Designing a minibinder against a Streptomyces ParA family protein

The target, a ParA family protein from Streptomyces: MGKSTAEVDVYGMLKGGVGKTRIAMLAALRLATMEGEDVHYIDGDRVSQTGSDWYKDYQRQARAEGLAEFPVKVTRYPLEDLDDVVEELRTKHDRIIIDVGGGDPVVFSAALKFAKRLVVPIGADPSEVRRLRSTWKAAQIAAADSEVGGFDAWVLLSRTDHSTSLPGEYREMLTSGRDKKTGAELPVYPVLATEMRKRVSYQRAYGTVPKQGQYYDVPDVLREIGVLRSRSKGAN

The starting design, a helical minibinder of 69 residues: MSEEEEKKRRALEELERILRFKIELRGPDPKKLKAHIKFNAAINEAKEEGGVTGEEASELIERVVDEYR

Here is the predicted structure of the unmutated complex.
Amino acid sequence: MGKSTAEVDVYGMLKGGVGKTRIAMLAALRLATMEGEDVHYIDGDRVSQTGSDWYKDYQRQARAEGLAEFPVKVTRYPLEDLDDVVEELRTKHDRIIIDVGGGDPVVFSAALKFAKRLVVPIGADPSEVRRLRSTWKAAQIAAADSEVGGFDAWVLLSRTDHSTSLPGEYREMLTSGRDKKTGAELPVYPVLATEMRKRVSYQRAYGTVPKQGQYYDVPDVLREIGVLRSRSKGAN
Amino acid sequence: MSEEEEKKRRALEELERILRFKIELRGPDPKKLKAHIKFNAAINEAKEEGGVTGEEASELIERVVDEYR
């Protein structure tokens, strides 16, 4: 009988990823605070350090106001040997959540070496779709080097605003593999039914530890990717 | 049968073979099968090389999965 190892969930793109840190950190906090998981968050983004800054800003406020310590361990490691760090940490935690998007394909690949899940958040616009193609190709290459037999991957539509037709248009294009407006072919993507909607409350969550009921779309994302059990009536 | 139709038929047959293998390893849940990065790659190869549409791939998946109910 051996000890179980952490599940490794990666959020982001090869480069960029509007809203990637938001979903990654809110997922970590939701699991730590509501499920009691021992979560280690790794900020793997050399260009942006928003996850690290979220932690640092919280800790500063917590010291000033006497608040509880941040409920998730946070490490910044946007380096090419990230896989060695993950290999070590996965024996010490329940879950590792990795935030990527700095544009380094070696770091991206290293993040995926032990991954069970990849969630790729994108906005509904052409530049996001172009970067998605690069990310998906890099993910397929990384899967060949997986130490855990590959991973499941999803596109997560983020910052969606259903006052326009754009979210539905992009969902149709990505799931069908065809742009109806131009006739262009593109890959078929597995798109989550759940979206991270455009919400002021997500902006206000930065640097905080949200309370129950303030995670909005996040529990549904986590259920759909198999991190949380499927919702029964009355559960949240 | 046109060359294009035969190419598609062969691509669908190959995709079905891979699908049945993946069902043996991962179970017959179509959402989970579609999410697996390596199976997603197989779908996209059938599309790019065989002219299989996303709808045709989805229809194949649902039909084969129904056999395991």

The site on the target includes a helix bearing W136, A139, Q140 and A143, a loop running through F151 into the strand D152–W154, and further loop residues at G177 and E185–P190. Every residue numbered above 69 belongs to the target, and every mutation is in the binder.

All structures and outcomes here are computed predictions of binding, based on a model's assessment of the interface rather than on measurement. Each trial mutates the template, meaning the best design so far, and is compared with it.

Trial 1. On binder helix 3, N44 rests against target P187 and V188 and hydrogen-bonds to the V188 backbone. K47 forms a salt bridge with E185, hydrogen-bonds to the G177 backbone and touches V188. What does N44V/K47F do?

Prediction: The modelled interface deteriorates sharply. The binder adopts another pose, in which neither new residue keeps a stable contact. Hydrophobic side chains probably cannot replace these polar links, though the two effects are not separated.

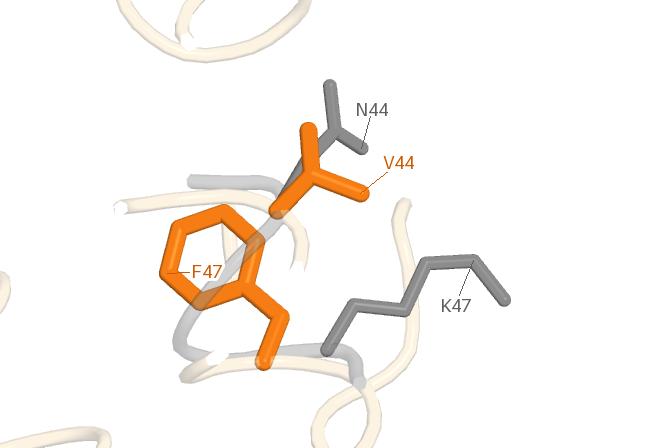
N44V/K47F, with the template overlaid on the variant's pose; old side chains are gray, new ones orange, and target residues, where drawn, blue. Dashes in these pictures mark polar contacts in a single prediction; the discussion ignores those that don't recur across predictions.

Trial 2. What happens with K47M alone, which replaces the lysine that reaches target G177, E185 and V188?

Prediction: The variant is far less likely to bind, by the model. The pose changes again, and M47 finds no lasting partner. Methionine has similar reach but no charged amine, which suggests that the salt bridge and backbone hydrogen bond help position the binder.

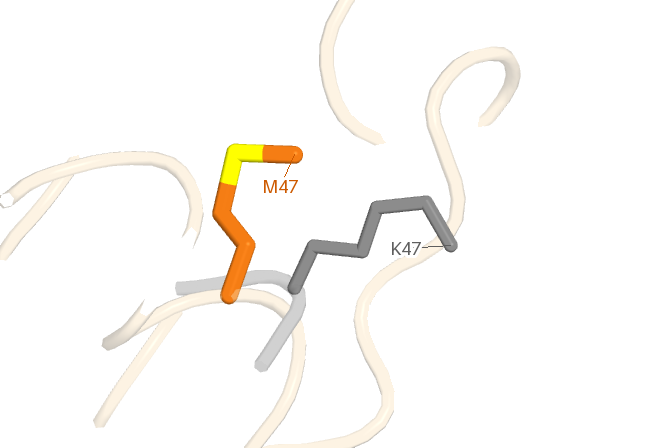
K47M, with the template overlaid on the variant's pose.

Trial 3. A35, on binder helix 2, lies against target D152 and W154, and its backbone hydrogen-bonds to that of A153. How does A35S fare?

Prediction: The modelled interface improves, and A35S enters the template. Serine keeps those contacts and adds a hydrogen bond to D152. The backbone of binder H36 also bonds to D152, while binder K32 loses its salt bridge there. A small hydroxyl group seems to suit the aspartate without disturbing the backbone pairing.

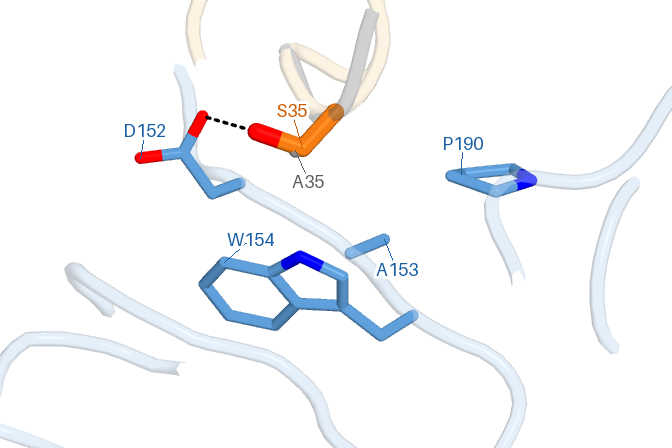
A35S with target D152, A153, W154 and P190.

Trial 4. Binder S35 now hydrogen-bonds to target D152. I37, on helix 3, nestles among target W136, A139, Q140 and F151 and pairs with the F151 backbone. What follows from S35N/I37V?

Prediction: The pair is predicted to be deleterious. Both backbone pairings survive, but positions 35 and 36 lose their hydrogen bonds to D152, and V37 no longer reaches W136 or A139. Either the poorer hydrogen bonding or the reduced packing could be responsible.

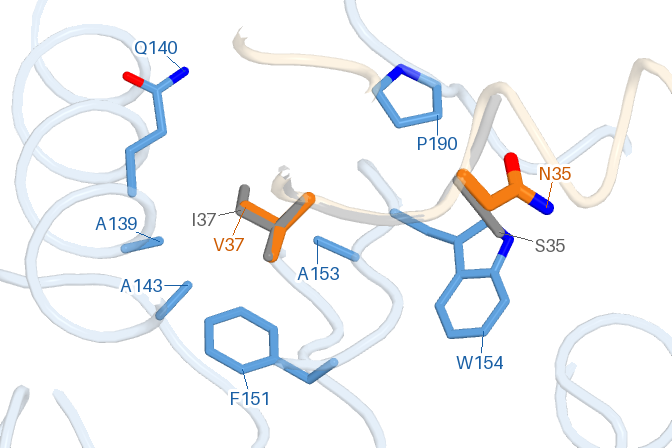
S35N/I37V with target A139, Q140, F151, A153 and W154.

Trial 5. Binder S35 meets the target strand, I37 the patch around W136 and F151, and N44 the loop at P187 and V188. What is the effect of S35W/I37S/N44Y?

Prediction: By the model, binding becomes much less likely. The binder sits differently, and none of the new residues holds on to the target. Added bulk at 35 and 44 and lost hydrophobic surface at 37 are all plausible causes.

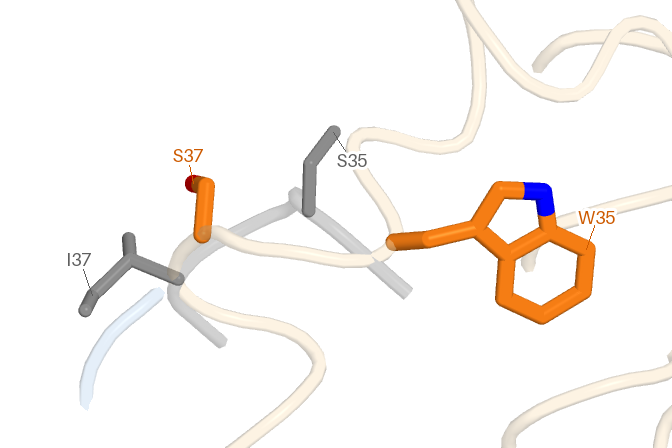
S35W and I37S, with the template overlaid on the variant's pose.

Trial 6. N40, on binder helix 3, hydrogen-bonds to target W136 and the V188 backbone, while E55, on helix 4, has no regular target partner. How does N40D/E55R compare?

Prediction: The combination is predicted to be strongly deleterious, and the binder cannot be placed reliably. Aspartate lacks the amide hydrogen that asparagine can donate to a backbone carbonyl. That makes N40D the likelier cause, although E55R is not excluded.

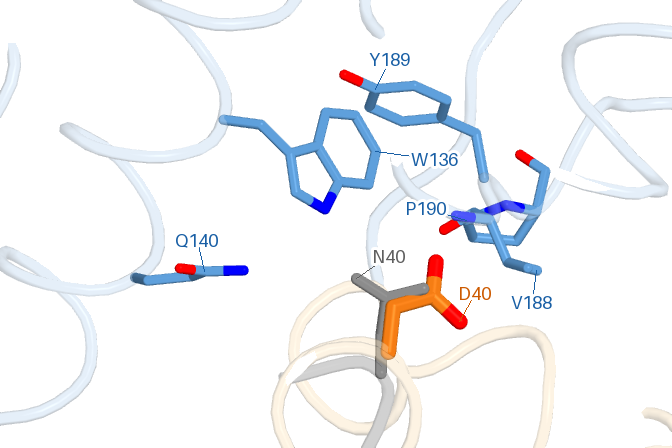
N40D, overlaid on the template's pose, with target W136, Q140, V188, Y189 and P190.

Trial 7. K38, on binder helix 3, leans on target A143. What does K38N do?

Prediction: The variant is less likely to bind, by the model. N38 only grazes A143. Lysine's long hydrocarbon stem probably covers the alanine better than a short, polar amide can.

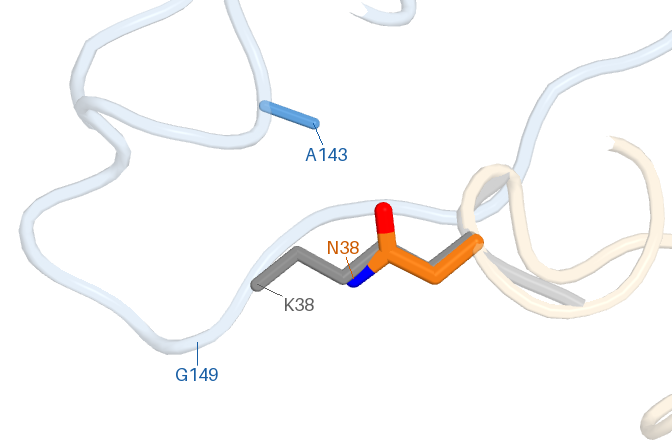
K38N with target A143 and G149.

Trial 8. A41, on binder helix 3, touches target Q140, and E55 makes no sustained contact. What comes of A41Q/E55N?

Prediction: The pair is predicted to be about neutral and is not kept. Q41 still meets Q140 and N55 stays unengaged, while binder I37 loses touch with A139. Position 41 appears to have room for a longer side chain, with no evident gain.

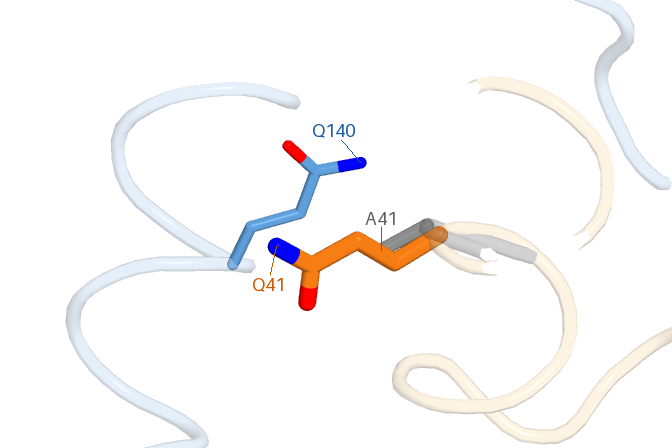
A41Q with target Q140.

Trial 9. Binder I37 fits against target W136, A139, Q140 and F151. How does I37F fare?

Prediction: The modelled interface is about as good as before, and the template retains isoleucine. Phenylalanine preserves these contacts and the backbone bond to F151, and also reaches A143 and A153. The patch seems to accept a larger hydrophobic group, but extra contacts need not mean a better design.

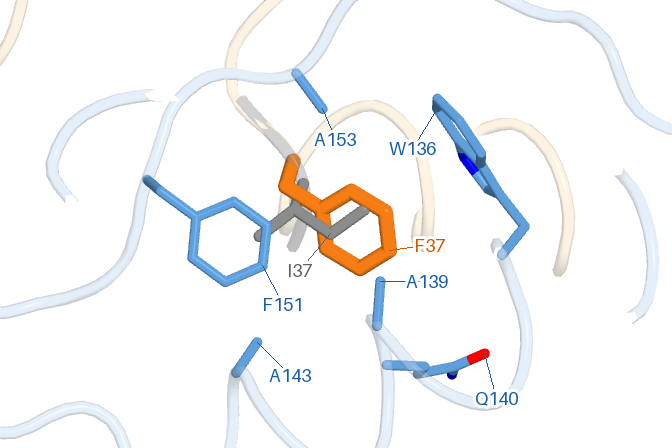
I37F with target W136, A139, Q140, A143, F151 and A153.

Trial 10. E24 and L25, on binder helix 1, have no persistent target contacts. H36, in the loop between helices 2 and 3, hydrogen-bonds through its backbone to target D152. What does E24K/L25K/H36I do?

Prediction: The set is predicted to be beneficial, and all three mutations join the template. I36 only brushes F151 and D152, binder I37 gains contact with A153, and S35 loses its hydrogen bond and packing with D152. These shifts do not readily explain the gain, and no single mutation can be credited.

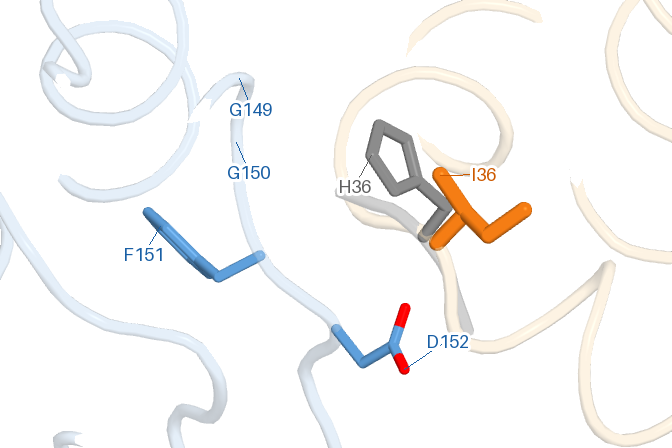
H36I with target G149, G150, F151 and D152.

Trial 11. Binder I37 now contacts target A153 as well as W136, A139, Q140 and F151. What happens with I37E?

Prediction: The design is far less likely to bind, by the model, and no dependable pose emerges. Burying a carboxylate in this largely nonpolar patch is probably costly, which fits the tolerance for phenylalanine.

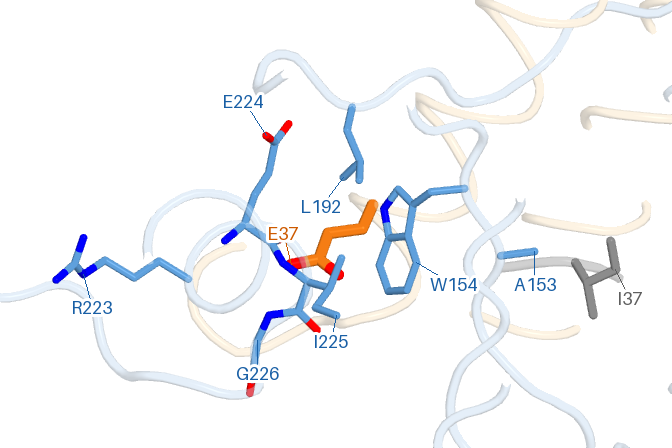
I37E, overlaid on the template's pose, with target A153, W154, L192, R223 and E224.

Trial 12. Binder I36 lightly contacts target F151 and D152, and K38 rests on A143. What is the result of I36P/K38H?

Prediction: The modelled interface deteriorates. Both new residues keep much the same contacts, and binder S35 regains its hydrogen bond and packing with D152, but I37 loses A153. Proline may constrain the loop, or histidine may be a poor substitute for flexible lysine; the contacts do not settle it.

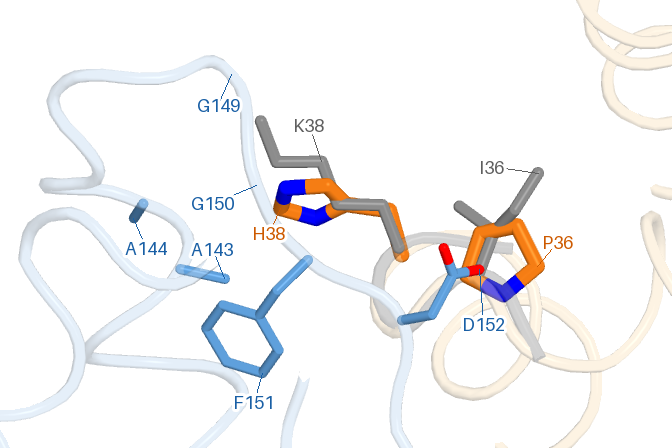
I36P/K38H with target A143, A144, G149, G150, F151 and D152.

Trial 13. K22, on binder helix 1, has no stable target partner, and K34, on helix 2, just skims target P190. How does K22Y/K34R compare?

Prediction: The variant is more likely to bind, by the model, and becomes the template. Y22 remains unengaged, and R34 still only skims P190. Elsewhere, binder S35 settles against D152 again, and K47 gains a hydrogen bond to the L186 backbone while losing its packing against G177. The benefit may be indirect and cannot be assigned to either mutation.

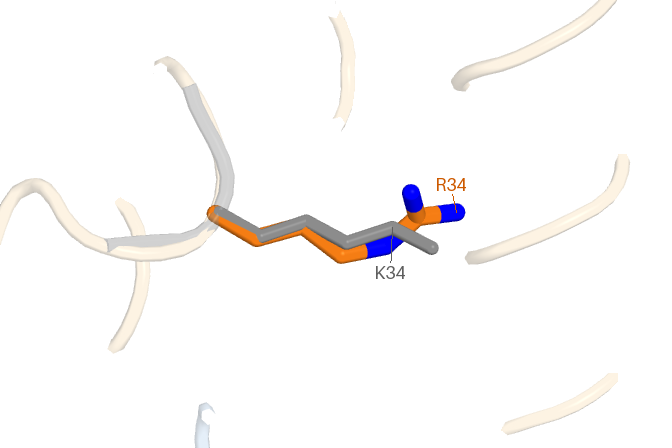
Close-up of K34R.

Trial 14. In this template, binder S35 hydrogen-bonds to target D152, touches W154 and pairs with the A153 backbone, while K38 lies on A143. What does S35A/K38D do?

Prediction: The modelled interface deteriorates severely, leaving no trustworthy placement. Alanine at 35 was compatible with the starting pose, so suspicion falls more on K38D, which shortens the side chain and reverses its charge. The two may also act together.

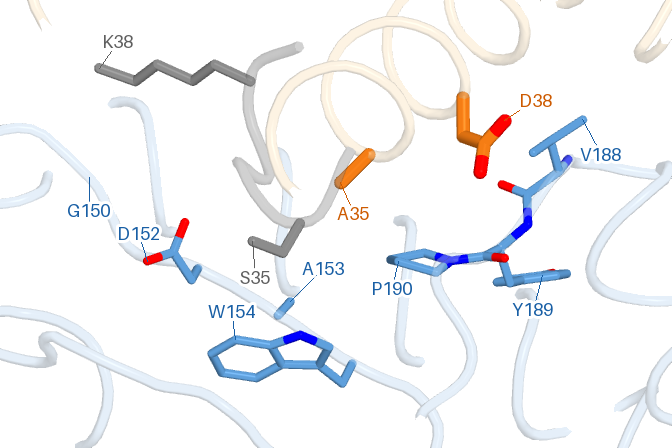
S35A/K38D, overlaid on the template's pose, with target G150, D152, A153, W154 and V188.

Trial 15. K32, on binder helix 2, makes slight contact with target D152, and K38 meets A143. K47 engages E185, V188 and the backbones of G177 and L186. What follows from K32R/K38F/K47I?

Prediction: The set is predicted to be highly deleterious, and the binder's position becomes uncertain. Losing the amine at 47 could be enough, as K47M suggests, though the other mutations may contribute.

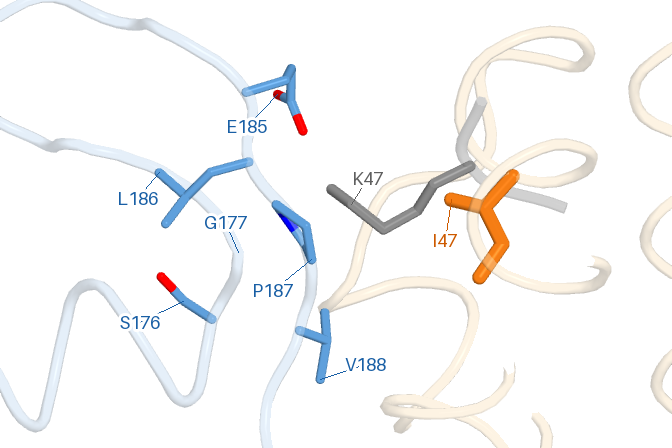
K47I, overlaid on the template's pose, with target G177, E185, L186, P187 and V188.

The best design comes from trial 13 and carries K22Y/E24K/L25K/K34R/A35S/H36I. Its interface is predicted with confidence, and by the model it is far more likely to bind than the starting design.

Its sequence: MSEEEEKKRRALEELERILRFYIKKRGPDPKKLRSIIKFNAAINEAKEEGGVTGEEASELIERVVDEYR

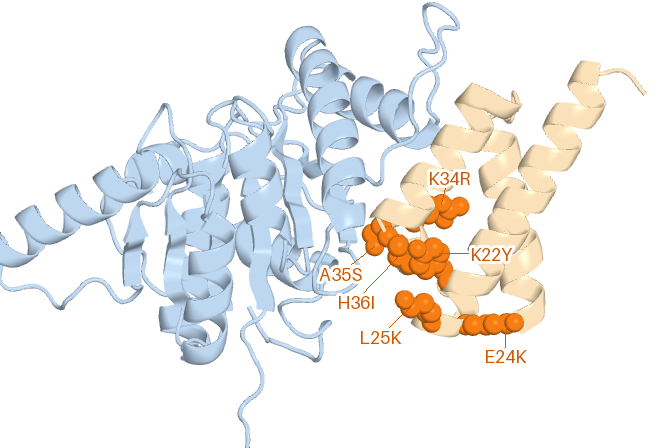
The whole final complex, with the target pale blue, the binder pale orange, and side chains that differ from the start as orange spheres.

The predictions favor a binder with a hydrophobic anchor flanked by well-placed polar groups. The anchor is position 37, where isoleucine or phenylalanine covers the target patch around W136 and F151. At 35 they favor serine, which fits beside target W154 and hydrogen-bonds to D152, a residue also held by binder R26 and the backbone of I36. The backbones of 35 and 37 pair with target A153 and F151, respectively.

Along helix 3, the favored pattern is lysine at 38 against target A143, alanine or glutamine at 41 against Q140, and lysine at 47 for E185 and the neighboring loop backbone. Asparagines at 40 and 44 hydrogen-bond to the target V188 backbone, although neither is tested alone.

The predictions argue against an acidic residue at 37, a short polar one at 38 and a hydrophobic one at 47. Less directly, the combined mutations caution against enlarging 35, shrinking 37 or removing the amides at 40 and 44.